A tyrosine, flanked by leucine, phenylalanine and methionine side chains, marks a patch of loops on a BspA family leucine-rich repeat surface protein from Campylobacterales. This protein is the target of the 63-residue helical minibinder examined here. All structures and all effects of mutation are computational predictions rather than measurements.

Target sequence: MEKYQPQNLAQLKTLVKDESVYLGDIDTSNITDMTSLFEPDVCGAWAGRKDFSGIESWNVSNVRDMSLMFHNCHFFNADISVWNVSSCESFYKMFGNCYLFNQPLGKWNTSKACDMRYMFSMCASFKGNLNSWDISNLKETYGMFDDCNCAVPSWYNKMKG

Starting binder: NNMTPEEKFRAKTRRRIEILEVVLQVLADQMEENEGDGELLAVLKSRYAGVSELREKFKRKIA

Predicted structure:
């Protein structure tokens, strides 16, 4: 049994800002919104979380919005490849400025995703193959790979049109 | 506050370069600590090269 069962984003955000809380002790199954969850304060006191161990085990199957979730997490590179993201509608800026991020996300079920603008902007280390992603609902891709050193997916140039 | 758009762009870009330099220093320290692990060292060198290229792009924007 996990030690923490947050019911909403505000409660979850309080837990992740406490670096003494092991992320694997958090039951995230009730969470539908993870917007900006790990984004550091721009002008505030919180410089962002440093230790992401345990996040691999999170149940994110009910999350509909992951916008900005790891935006400006400069050192983030935890293995989230096994996450069930099948309910997620927005990945807007999810990994923006994650300079070290490189994980194999090709098996993610992206079938509900509508917005991926800036999702991998500035991901200088990202080399993931996303050619298999389901883009049937994808509508917004502006800036998705800006300043990313990766090969863009075959579908990306077709959508830019 | 009374900064022009150009001054704001340059200040933001200098801050980004500073952050990238910190990331590069962390990677350099990791490469030194792991000199005996060829597979990890190759990964670290690849990350360093990518971040370094990004830093140079921003330096050119404010040169």
């Amino acid at each position: 049994m996990e030690k923490y069962q947050p019911q909403n984003l505000a409660q979850l955000k309080t837990l992740v800002k406490d670096e003494s809380v092991y992320l694997g002790d958090i039951d995230t199954s009730n969470i539908t919104d993870m917007t900006s969850l790990f984004e550091p304060d721009v002008c505030g006191a919180w410089a962002g979380r440093k230790d992401f161990s345990g996040i691999e085990s999170w149940n994110v199957s009910n999350v509909r919005d992951m916008s900005l979730m790891f935006h400006n997490c400069h050192f983030f590179n935890a293995d989230i490849s096994v996450w069930n993201v099948s309910s997620c509608e927005s990945f807007y800026k999810m990994f923006g400025n994650c300079y070290l991020f490189n994980q194999p996300l090709g098996k993610w079920n992206t079938s509900k995703a509508c917005d991926m603008r800036y999702m991998f902007s500035m991901c200088a280390s990202f080399k993931g193959n996303l050619n298999s992603w389901d883009i049937s609902n994808l509508k917004e891709t502006y800036g998705m790979f800006d300043d990313c050193n990766c090969a863009v997916p075959s579908w990306y140039n077709k959508m830019k049109g | 506050n009374n900064m022009t758009p150009e001054e704001k762009f340059r200040a933001k870009t200098r801050r980004r370069i500073e952050i990238l330099e910190v990331v590069l220093q962390v990677l350099a320290d990791q490469m030194e600590e792991n000199e005996g692990d060829g597979e990890l060292l190759a990964v670290l060198k690849s990350r360093y090269a990518g971040v370094s290229e990004l830093r140079e792009k921003f330096k050119r924007k404010i040169a």

From the binder's first helix, Arg16 rests on target Met122, Ile19 on His74 and Leu20 on that tyrosine, Tyr99, while Val23, Val26 and Leu27 cover target Phe75 and Leu100. From the second, Leu54 lies against target Tyr99, Ala124 and Asp147, Lys57 forms a salt bridge with Asp147, and Phe58 meets Met122. Each variant is compared with its parent, the best design up to that point.

## Variant F58N

F58N replaces the binder ring lying on target Met122 with a small amide. The binder is now predicted to bind more readily, and this variant becomes the parent. Asn58 only grazes Met122, but binder Lys61 gains a salt bridge to target Asp147, which Lys57 now scarcely reaches. Removing the ring may let the second helix settle differently.

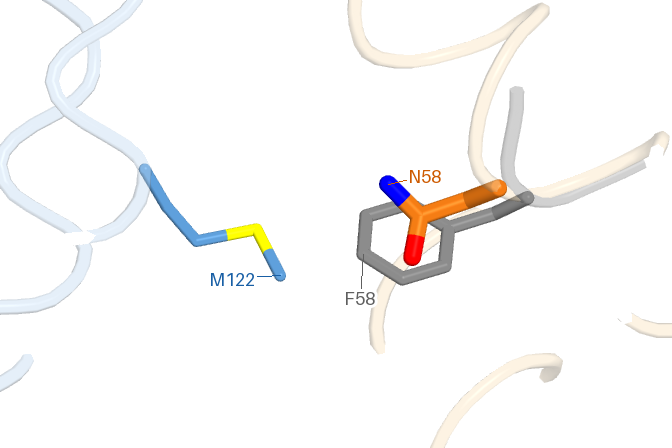
F58N beside target Met122, with the old side chain in gray, the new one in orange and the target in blue. The close-ups each come from a single predicted structure, whose polar contacts are dashed; the text follows the consensus of the predictions, so the two can differ.

## Variant L27R+L54I

Binder Leu27 contacts target Leu100, and Leu54 now sits among target Tyr99, Met122, Ala124 and Asp147. When modeled, L27R+L54I appears to impair binding severely. No reliable pose emerges; either charge beside Leu100 or a differently branched side chain at 54 could be responsible.

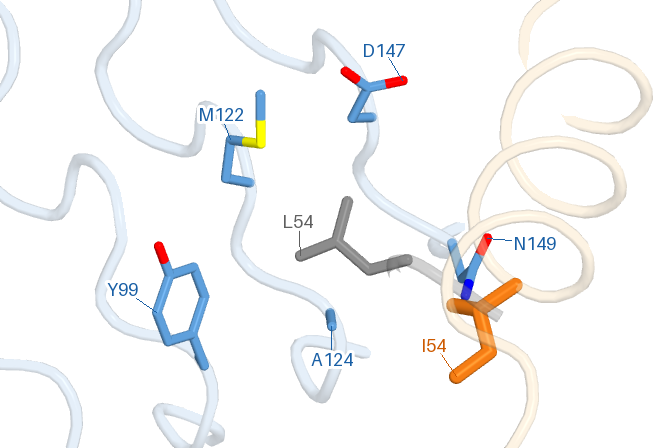
L54I overlaid on the parent's pose, with target Tyr99, Met122, Ala124 and Asp147.

## Variant R47K

R47K shortens binder Arg47, which leans on target Leu100, while keeping its charge. The predicted interface is far worse than the parent's. The binder cannot be placed with confidence, suggesting that positive charge alone does not replace arginine in otherwise unchanged surroundings.

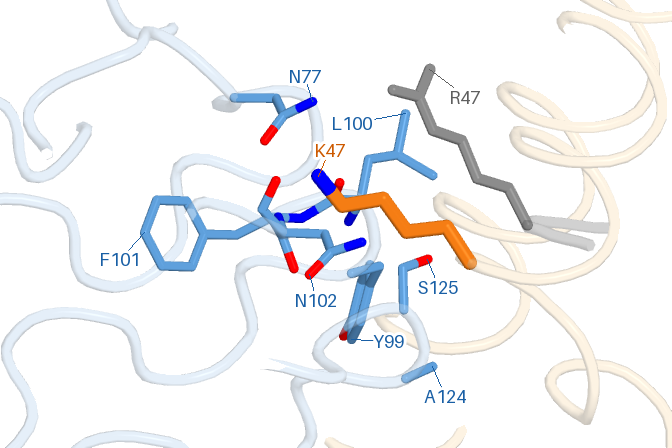
R47K overlaid on the parent's pose, near target Leu100, Ala124 and Ser125.

## Variant L54P

L54P alters the binder leucine that touches target Tyr99, Met122, Ala124 and Asp147. Predicted affinity falls steeply, leaving no dependable pose. Proline lacks the backbone hydrogen-bond donor a helix needs, so it probably distorts the helix as well as removing packing.

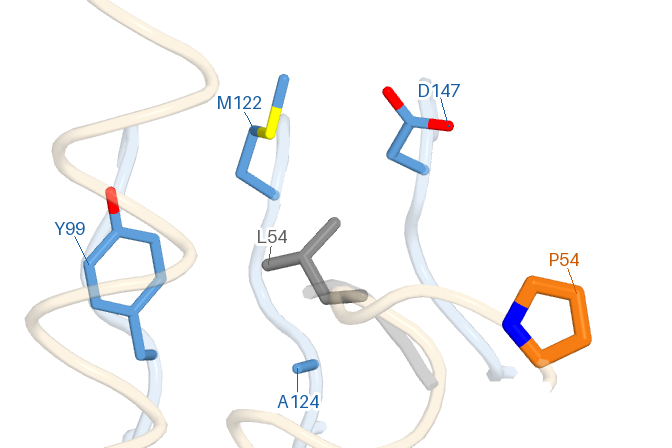
L54P overlaid on the parent's pose, among target Tyr99, Met122, Ala124 and Asp147.

## Variant R47A+K61L

Binder Arg47 touches target Leu100, and binder Lys61 pairs with target Asp147. Here R47A+K61L greatly lowers computed binding. The arrangement is uncertain, and the likely costs, lost packing and a lost salt bridge, cannot be separated.

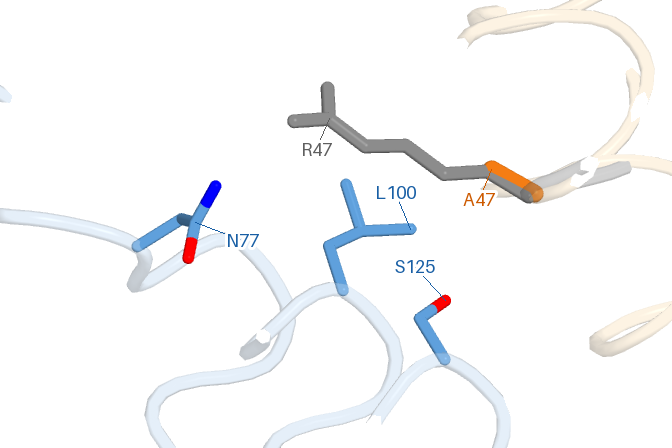
R47A overlaid on the parent's pose, with target Asn77, Leu100 and Ser125.

## Variant L27E

L27E puts an acid where binder Leu27 meets target Leu100. The binder is now expected to bind far less readily and finds no convincing pose. A carboxylate is costly to strip of water and presumably gains little against this nonpolar surface.

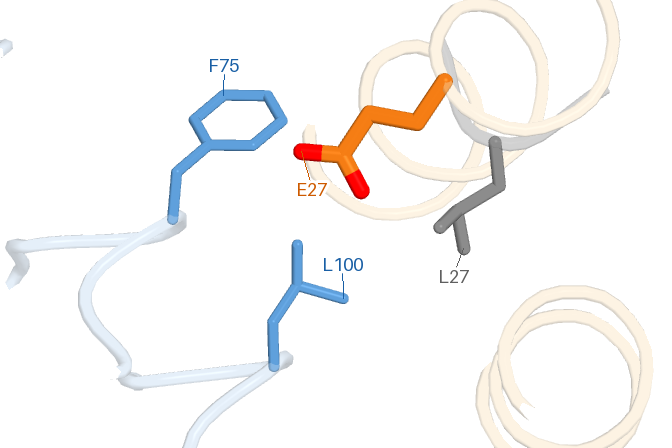
L27E overlaid on the parent's pose, beside target Phe75 and Leu100.

## Variant R47K+K57L

The pair modeled next, R47K+K57L, changes the binder arginine on target Leu100 and the lysine at the edge of target Asp147. It appears to impair binding greatly, and no contacts can be trusted. Because R47K alone also fares badly, the effect of K57L is unresolved.

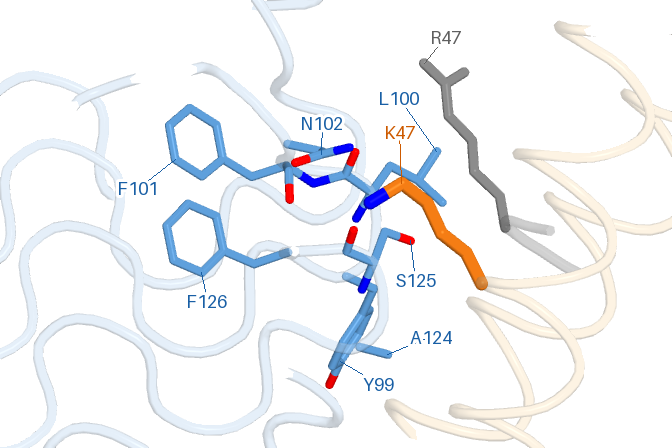
R47K overlaid on the parent's pose, near target Tyr99, Leu100 and Ser125.

## Variant L20R+R47H

Binder Leu20 and Arg47 rest on target Tyr99 and Leu100, respectively. With L20R+R47H, the computed interface is much poorer than the parent's, and the pose is undetermined. Charge against the tyrosine ring or histidine's shorter reach might each contribute.

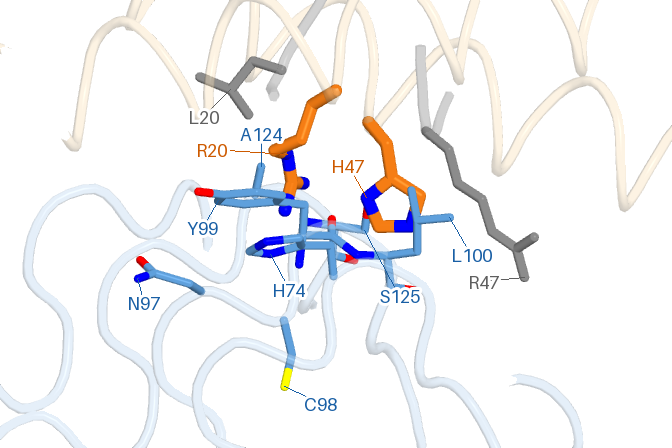
L20R+R47H overlaid on the parent's pose, near target His74, Tyr99 and Leu100.

## Variant I19H+G50R

I19H+G50R modifies binder Ile19, which contacts target His74, and Gly50, which just reaches target Ala124 and Asn149. Predicted affinity falls. His19 still meets His74, while Arg50 hydrogen-bonds to the backbones of Ala124 and Asn149 and presses against target Ala124 and Lys127. Repulsion from Lys127 may offset the new bonds, although His19 could also be at fault.

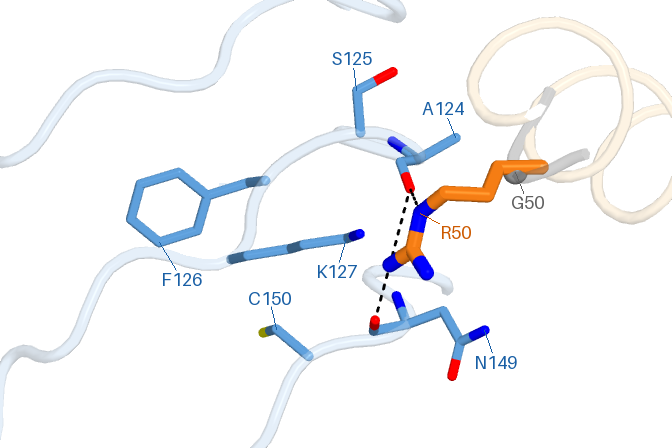
G50R with target Ala124, Lys127 and Asn149.

## Variant I19Y

I19Y makes the binder isoleucine on target His74 aromatic. Here the mutation lowers modeled binding. Tyr19 still lies against His74, so the contacts do not explain the decline.

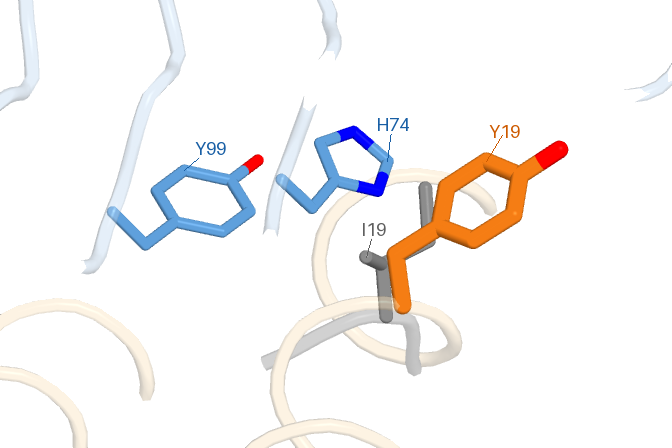
I19Y beside target His74 and Tyr99.

## Variant I19N+L54P

I19N+L54P replaces both the binder isoleucine on target His74 and the leucine among target Tyr99, Met122, Ala124 and Asp147. The binder is predicted to engage much less readily, without a credible pose. Proline alone suffices for such a loss, so little can be inferred about Asn19.

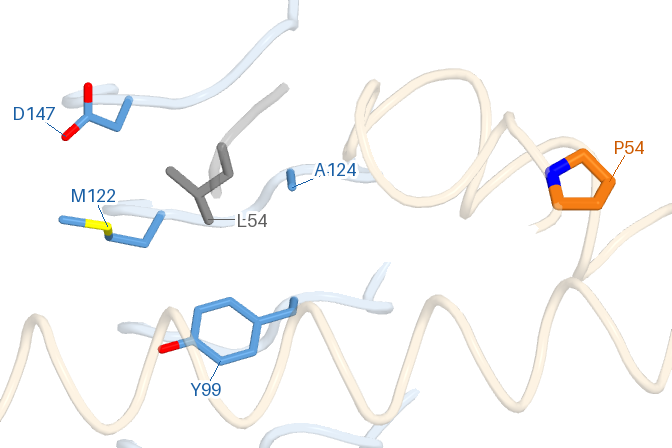
L54P overlaid on the parent's pose, with target Tyr99, Met122, Ala124 and Asp147.

## Variant E53K

E53K reverses the charge of binder Glu53, which merely brushes target Asn149. In the model it appears to leave binding essentially unaffected, and the parent is retained. Lys53 remains peripheral, and a new hydrogen bond from the backbone of binder Gly50 to Asn149 brings no evident benefit.

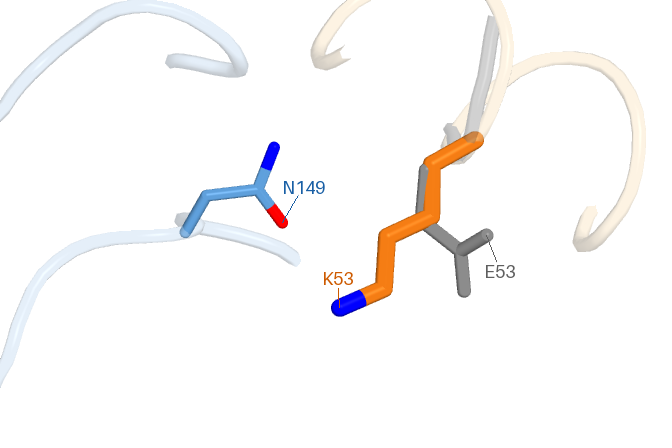
E53K beside target Asn149.

## Variant E53R

E53R places arginine at the same binder position, on the fringe of target Asn149. The predicted interface is about equal to the parent's, and the mutation is not kept. Arg53 also makes only glancing contact, probably explaining why charge matters little here.

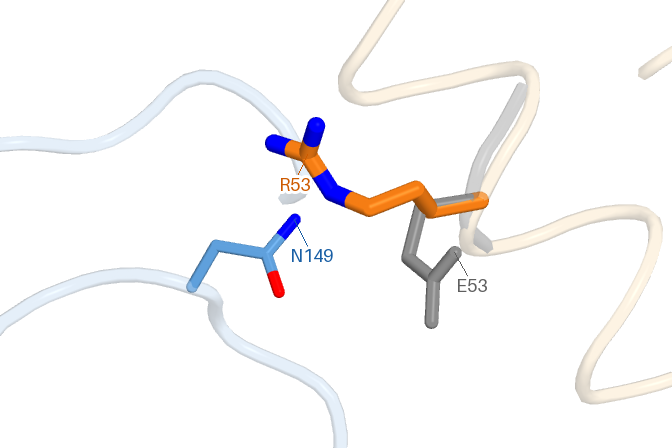
E53R beside target Asn149.

## Variant R16L

Through R16L the binder loses the arginine lying on target Met122, and its computed affinity drops sharply. No trustworthy pose remains. Since leucine ordinarily suits methionine, the loss suggests that arginine's length or charged tip matters.

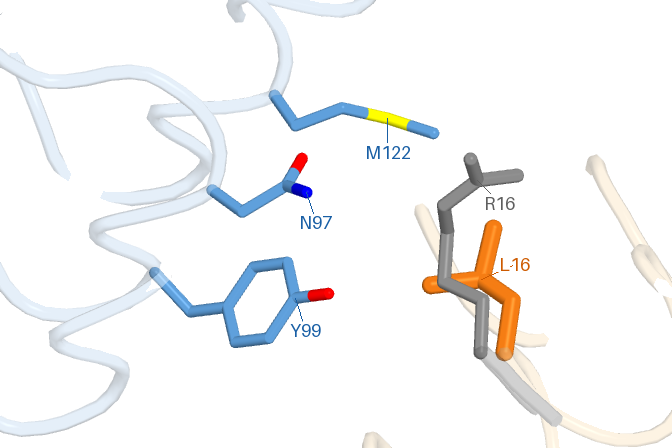
R16L overlaid on the parent's pose, with target Asn97, Tyr99 and Met122.

## Variant R47V

R47V substitutes a short, branched residue for the binder arginine on target Leu100. Here predicted binding is much lower, and the binder's placement is unclear. Valine may be too short to reach the target, and it is also a poor helix former.

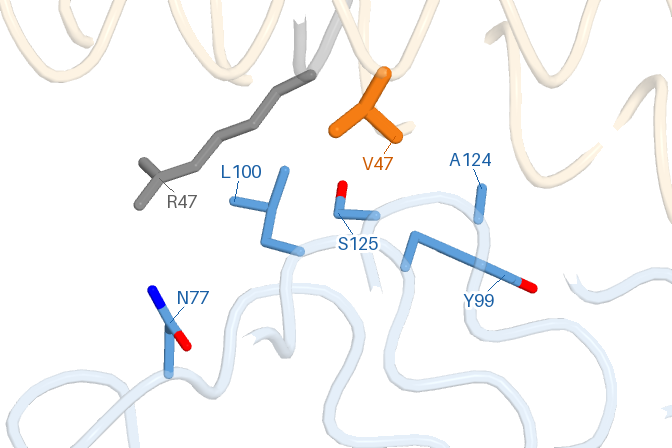
R47V overlaid on the parent's pose, near target Asn77, Leu100 and Ser125.

## Variant R47K+G50A

R47K+G50A changes the binder arginine on target Leu100 and the glycine skirting target Ala124 and Asn149. The binder is now predicted to bind more readily, and both mutations are kept. Lys47 hydrogen-bonds to the Leu100 backbone and lies against target Ser125, while Ala50 rests on Ala124.

Because R47K alone is strongly unfavorable, G50A makes the difference in this background. Its methyl group may fill a small gap and steady the helix, positioning the lysine. Whether G50A would help alongside Arg47 is untested.

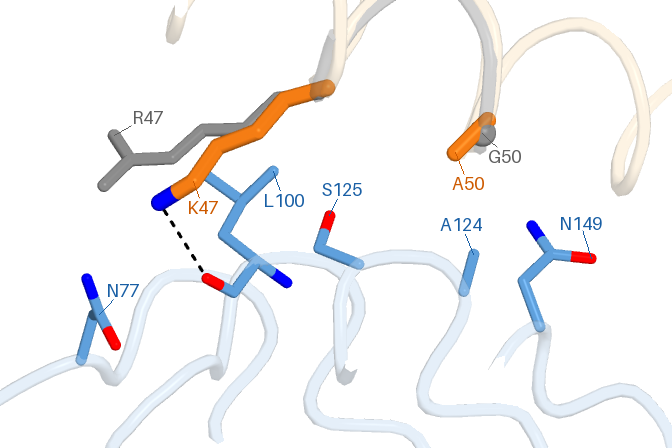
R47K+G50A with target Leu100, Ala124, Ser125 and Asn149.

## The preferred interface

The best design overall is F58N+R47K+G50A, which ranks far above the start and has a confidently predicted interface.

Final binder: NNMTPEEKFRAKTRRRIEILEVVLQVLADQMEENEGDGELLAVLKSKYAAVSELREKNKRKIA

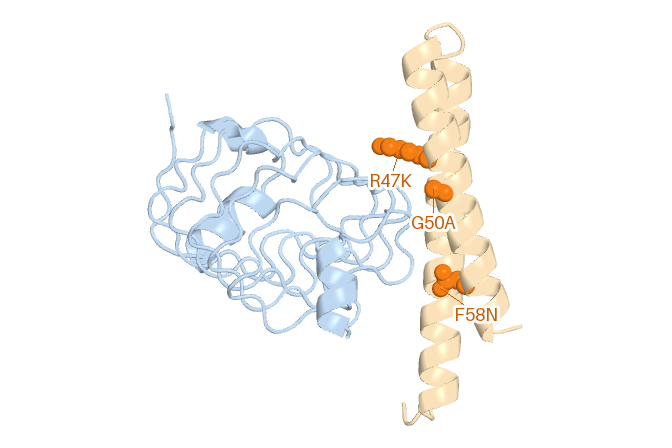
The final complex, with the target in pale blue, the binder in pale orange and side chains that differ from the start as orange spheres.

The predictions favor an aliphatic face on the binder's first helix: Ile19 on target His74, Leu20 on Tyr99, and Val23, Val26 and Leu27 across Phe75 and Leu100, although the valines are never varied. Position 16 favors arginine, which in the final model spans target Tyr99 and Met122.

On the second helix, they favor Leu54 among target Tyr99, Met122, Ala124 and Asp147, and asparagine over phenylalanine at 58. Position 47 prefers a long, basic side chain, with lysine favored only together with the small Ala50. Polar contacts border this packing, from binder Ser46 to target Lys127, Lys47 to the Leu100 backbone and Lys61 to Asp147. Binder position 53 accepts either charge.

The predictions disfavor binders with an acid at 27, proline at 54, leucine at 16, tyrosine at 19 or valine at 47. Arginine at 20, 27 or 50 is also suspect, though each is seen only alongside a second mutation.